# Editing a nanobody against a Mut7-C RNAse domain-containing protein

A lone phenylalanine supplies the only aromatic ring at this site on the target, a Mut7-C RNAse domain-containing protein from Pseudomonadota. All structures and binding outcomes below are computed predictions, and none comes from an experiment.

Target sequence: MAPMPATTQMPLLFCDAMLASLARWLRAAGYDTSLAPASATDRAVLDTCRAQSRIVLTRDRHLAAHAGVCVHARLLAADRLDAQAVELTAALGIDWTRAPFSRCLLDNTPLHEATEQERQRVPPRARGLPGPFRACPLCGRLYWPGSHVRRMQSRLQQWHALARSTSPPG

Starting nanobody (VHH): QLQLVESGGGLVQAGGSMRLSCAASRNIGSYATGWHRQAPGKQRELVAKIQFLEAGYADSVKGRFTISRDNTKNTVYLQMNSLKVEDTAVYYCAAADTGEGKLYWGQGTQVTVSS

Co-folded model of the target and the binder:
Amino acid sequence: MAPMPATTQMPLLFCDAMLASLARWLRAAGYDTSLAPASATDRAVLDTCRAQSRIVLTRDRHLAAHAGVCVHARLLAADRLDAQAVELTAALGIDWTRAPFSRCLLDNTPLHEATEQERQRVPPRARGLPGPFRACPLCGRLYWPGSHVRRMQSRLQQWHALARSTSPPG
Amino acid sequence: QLQLVESGGGLVQAGGSMRLSCAASRNIGSYATGWHRQAPGKQRELVAKIQFLEAGYADSVKGRFTISRDNTKNTVYLQMNSLKVEDTAVYYCAAADTGEGKLYWGQGTQVTVSS
């Protein structure tokens, strides 16, 4: 296995295609997370992860075996999202409450506070919510604490609590 | 900072093809990049985006347009096939730094699709 980056509290991540849901949740927690398309070859994934110093997250034993010494890879034992969340905290120090909704779920771009023009695209009945209102500068997707965002934030908190209850006292 | 220069636009008949290029002034490997367009009287809209190998498309162009990137040339491409009159717009290249989120725009290139 390639050595872990020296600053593991801020890892750069790369999910293979089978982990698309996990990638979106890692982005929701604020982690820079790339996602491979289904058509990507193992070589393309590993070359990019090496070039960008990304940790490959995969359940594919073949991909993990080919990472060798050149790319740090994490072969996930868990197959369900809740268990993967706990596994990643234990293995990589992922803090699921680090920076919720600070990155676009769709394209990984850091969000900015929505401008006045961008806020005009929020449905009128949602504009009175306390915020924050954030937008992706690349694709324009808006994020605000409606029911969907609140449910996701609650799930991130649940993963944080679960990971702490299963860890040794530190 | 980062400069983006589009090329490849022009006049094309409906049903035709065209390839746009966006040359970046520096390495764009860590950027999320994309193409937007603005038709007369309309707001600028996302057409396609790519970060690393992950591409996404507006529904109106899915299956007809392909975004790609050559990091050795610091260039983003948009291959446009089966062009329609409603694809007529100024096309803008965009790049967002995935670390800081700062957005950079090109100057735009006109694409005109005649019937």

Residues are numbered sequentially along each chain, not by an antibody scheme. Every edit is to the binder and is compared with the best design so far.

## Step 1: G29->L

What happens when this CDR1 glycine becomes leucine?

Prediction: The variant is expected to be a stronger binder, and the edit is kept. The backbone hydrogen bond to target Q52 survives, and leucine also rests against that helix residue. Covering surface that glycine cannot reach probably explains the difference.

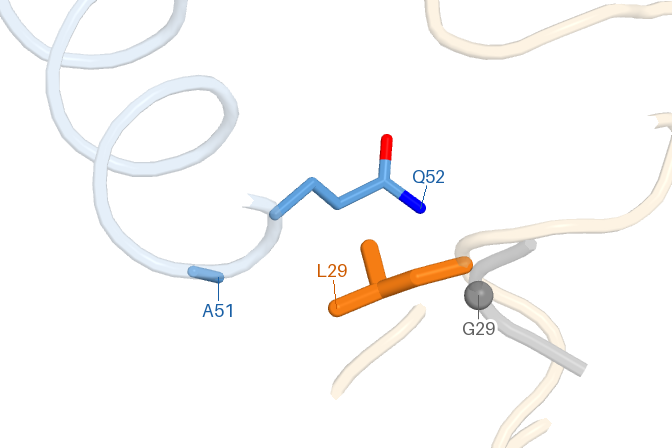
G29->L beside target A51 and Q52, with the old side chain gray, the new one orange and target residues blue. In every panel, a dashed line is a polar contact in that particular model; the description keeps to bonds found in a majority of the models.

## Step 2: Q51->T

How does threonine compare with glutamine in CDR2?

Prediction: A large predicted loss. Binder Q51 hydrogen-bonds to target S34, whereas the threonine variant cannot be placed reliably on the target. The shorter, branched side chain may fail to reach that strand.

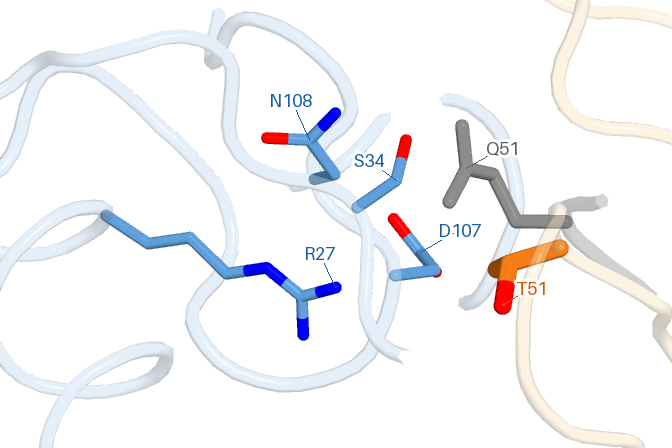
Q51->T, laid onto the earlier design's pose, with target R27, S34, D107 and N108.

## Step 3: T98->Y

What does tyrosine do at this CDR3 position?

Prediction: A much weaker binder is expected. Binder T98 makes a backbone hydrogen bond to target R103. With tyrosine, no dependable binding arrangement emerges, perhaps because the rigid ring lacks room.

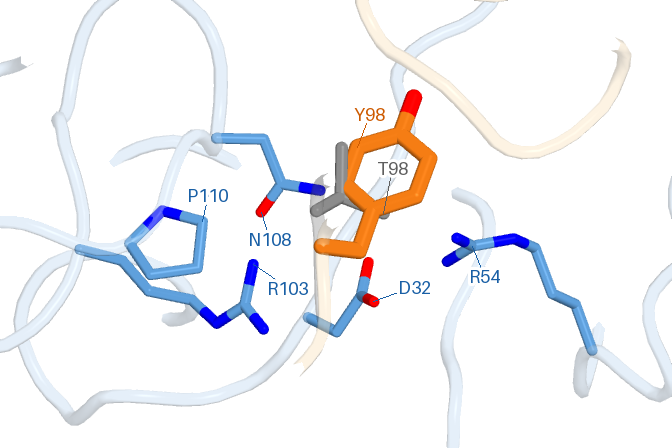
T98->Y with target D32, R54, R103, N108 and P110.

## Step 4: G34->S

What follows from putting serine at this CDR1 glycine?

Prediction: The predicted loss is large. Binder G34 only grazes target L138, and serine leaves the binding geometry uncertain. So faint a contact explains little, though the nanobody may need glycine's small size or backbone freedom here.

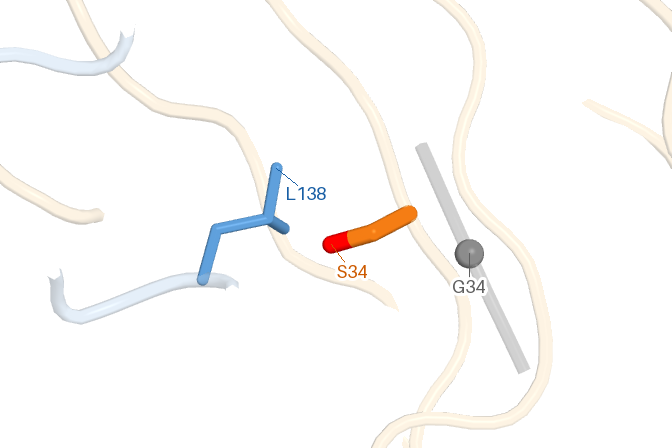
G34->S beside target L138.

## Step 5: T33->L

How does leucine fare one position earlier in CDR1?

Prediction: It brings a predicted gain and is carried forward. Both side chains merely brush target L138. Elsewhere, binder K49 now meets target C139, binder Q51 meets target D107, and binder F52 meets target P37. Leucine may therefore act indirectly, by adjusting how CDR2 sits.

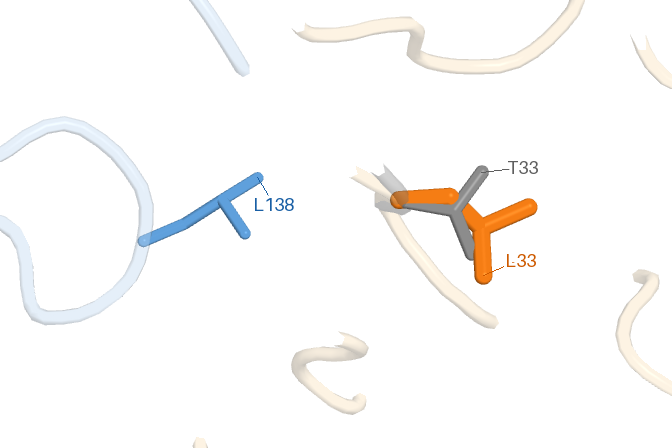
T33->L beside target L138.

## Step 6: L53->I

Does moving a side-chain branch in CDR2 matter?

Prediction: Yes, this is expected to be a much weaker binder. Isoleucine retains leucine's contact with target P37 and adds target A38, while binder F52 reaches target S34. However, binder Q51 loses its hydrogen bond to that serine, and binder L103 loses its packing against target L138. Branching nearer the backbone may shift the wider interface.

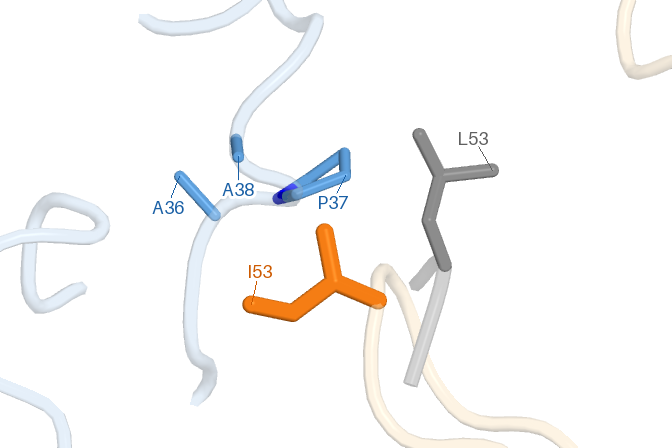
L53->I, with the old binder laid onto the new pose, near target A36, P37 and A38.

## Step 7: E54->D

What if this CDR2 residue keeps its charge but shortens?

Prediction: A large predicted loss follows. Binder E54 forms a salt bridge with target R27 and lies against target L35. Aspartate loses the bridge and only skims target L35 and P37, suggesting that the charge needs glutamate's reach. Packing also disappears between binder K49 and target C139, and between binder Q51 and target D107.

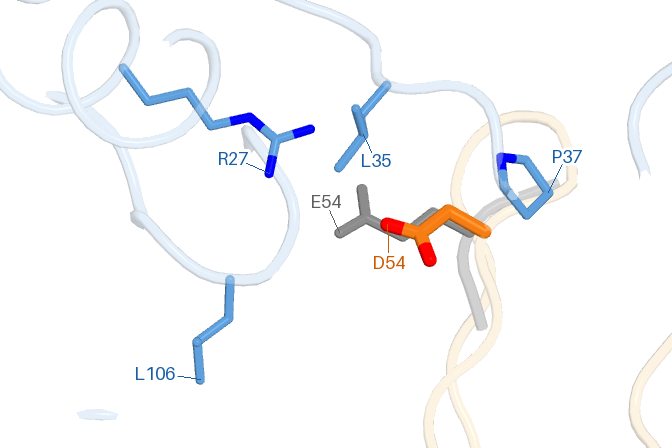
E54->D with target R27, L35, P37 and L106.

## Step 8: E100->T

What comes of exchanging this CDR3 glutamate for threonine?

Prediction: A stronger binder is expected, so the best design so far becomes G29->L + T33->L + E100->T. Either residue makes only glancing contact with target P110, but binder Q51 acquires a hydrogen bond to target N108. A compact, neutral side chain may help indirectly, although the local contacts do not show how.

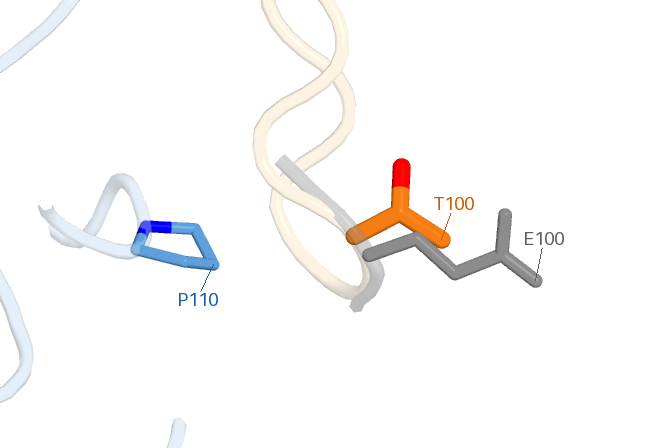
E100->T beside target P110.

## Step 9: Q51->Y

How does a polar aromatic residue compare with this CDR2 glutamine?

Prediction: It gives a large predicted loss. Glutamine hydrogen-bonds to target S34 and N108, while tyrosine bonds to target D32, R54 and N108. Meanwhile, neighbouring binder F52 loses its packing against target A36, P37 and V45. The new polar contacts apparently cannot repay that hydrophobic cost.

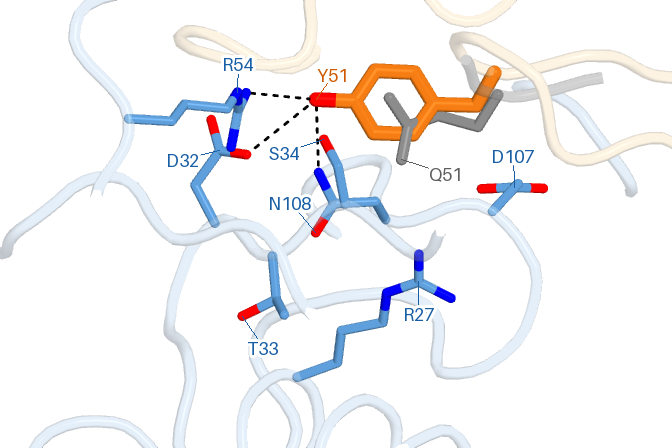
Q51->Y among target residues including D32, S34, R54 and N108.

## Step 10: T98->Q

What does a longer, flexible polar side chain do here in CDR3?

Prediction: Predicted binding is essentially unchanged, and threonine stays. Glutamine preserves the backbone bond to target R103 and adds hydrogen bonds to target N108 and T109. Among other shifts, binder Q51 trades its bond to target N108 for one to target R27. New hydrogen bonds replace bonds to water, which may explain why they add so little.

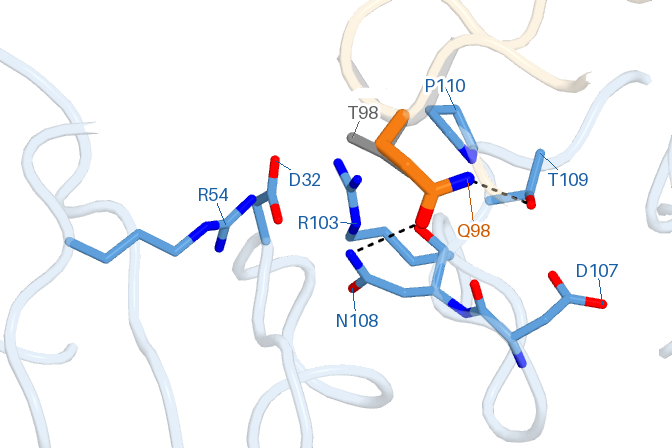
T98->Q among target residues including R103, N108 and T109.

## Step 11: A94->L

What happens when leucine replaces alanine at the base of CDR3?

Prediction: The design is expected to be a weaker binder. Leucine presses against target L138, which alanine scarcely reaches, and binder K49 joins it there. Binder L103 loses its own contact with that residue, however, and binder Q51 gives up packing with target D107 and its bond to target N108. The added bulk seems to displace existing interactions.

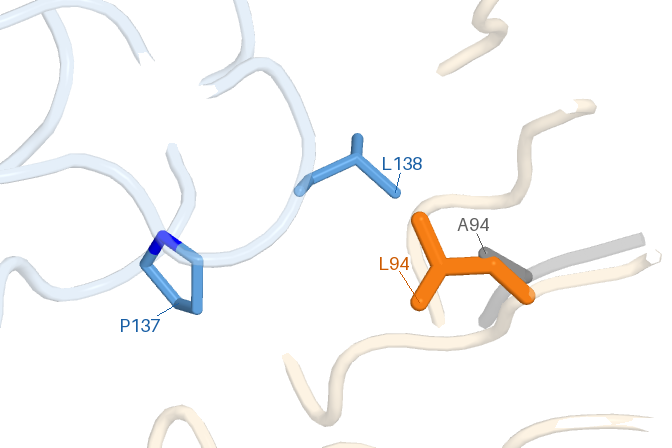
A94->L near target P137 and L138.

## Step 12: T100->F

How does phenylalanine fare at this CDR3 position?

Prediction: The result is a large predicted loss. Threonine lightly brushes target P110, while the phenylalanine variant has no trustworthy placement. Its ring may crowd the interface or reshape the loop.

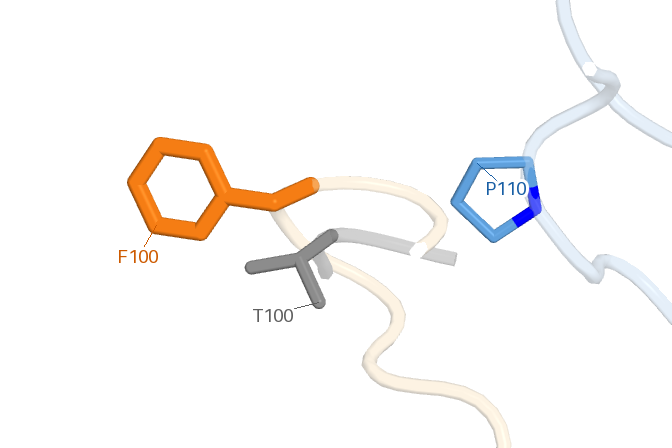
T100->F beside target P110.

## Step 13: A94->I

What about isoleucine at the base of CDR3?

Prediction: A weaker binder is expected. Like leucine, isoleucine sits more closely against target L138 than alanine does, and binder K49 gains contact there too. Binder L103 again loses its packing with that residue, as does binder Q51 with target D107. The shared pattern suggests limited room.

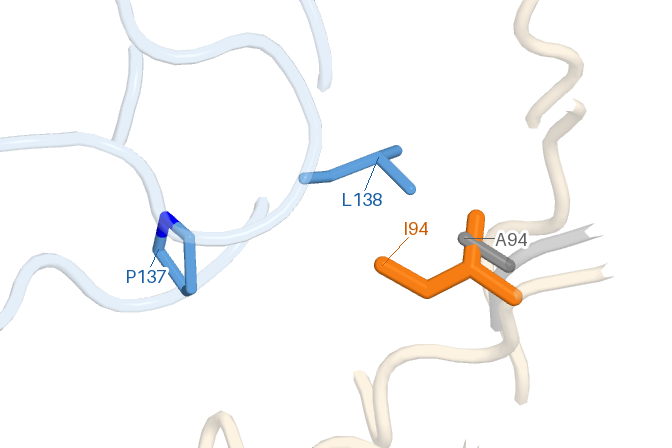
A94->I near target P137 and L138.

## Step 14: T100->Q

How does glutamine compare with this CDR3 threonine?

Prediction: This edit is a predicted loss. Contact with target P110 remains marginal, while binder Q51 settles against target S34 and loses its bond to target N108. Since glutamate, glutamine and phenylalanine all trail threonine, compactness is a likelier explanation than charge alone.

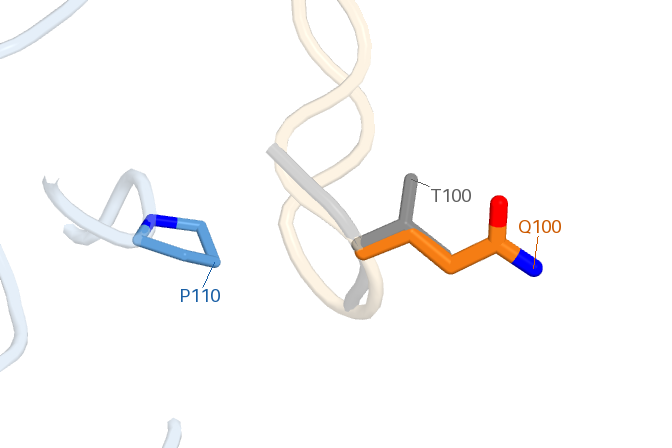
T100->Q beside target P110.

## Step 15: E54->R

What does reversing this CDR2 charge do?

Prediction: The variant is expected to be a far weaker binder. Arginine still lies against target L35 and adds a hydrogen bond to the backbone of target A36, but the salt bridge to target R27 is gone. Binder Q51 also switches a hydrogen bond from target N108 to target R27. As with aspartate, the missing bridge is a likely cause, here possibly worsened by repulsion between positive charges.

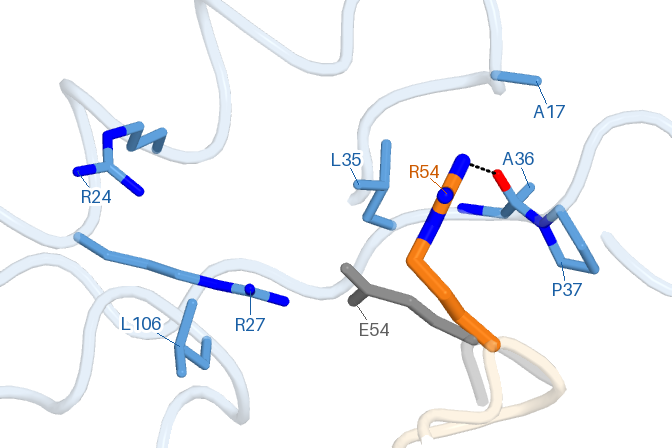
E54->R among target residues including R24, R27, L35 and A36.

## G29->L + T33->L + E100->T

The best design overall carries these edits and is expected to be a much stronger binder than the start.

Final sequence: QLQLVESGGGLVQAGGSMRLSCAASRNILSYALGWHRQAPGKQRELVAKIQFLEAGYADSVKGRFTISRDNTKNTVYLQMNSLKVEDTAVYYCAAADTGTGKLYWGQGTQVTVSS

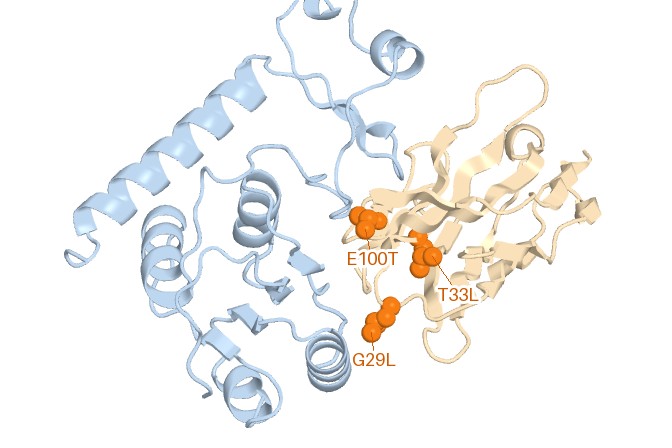
The final complex, with the target pale blue, the binder pale orange and side chains that differ from the start as orange spheres.

## What this target wants from a binder

The predictions favor an interface centred on CDR2. Binder F52, never itself edited, nestles among target F14, A36, P37, A44, V45 and T48, while binder K49 pairs with target D107. Around them, the favored binder residues are glutamine at 51 to link target S34 and N108, leucine at 53 against target P37, and glutamate at 54 to reach target R27.

On the target's P137–C139 loop, binder H36, L46 and L103 supply the contacts. Nearby, the predictions favor keeping binder G34 and A94 small. They also favor leucine at binder positions 29 and 33, compact threonine at 100, and either threonine or glutamine at 98, with its backbone bond to target R103.

The predictions argue against shortening or reversing the charge-bearing side chain at binder position 54, branching near the backbone at 51 or 53, and placing aromatic rings at 51, 98 or 100. They give little reward to new contacts that come at the expense of existing ones.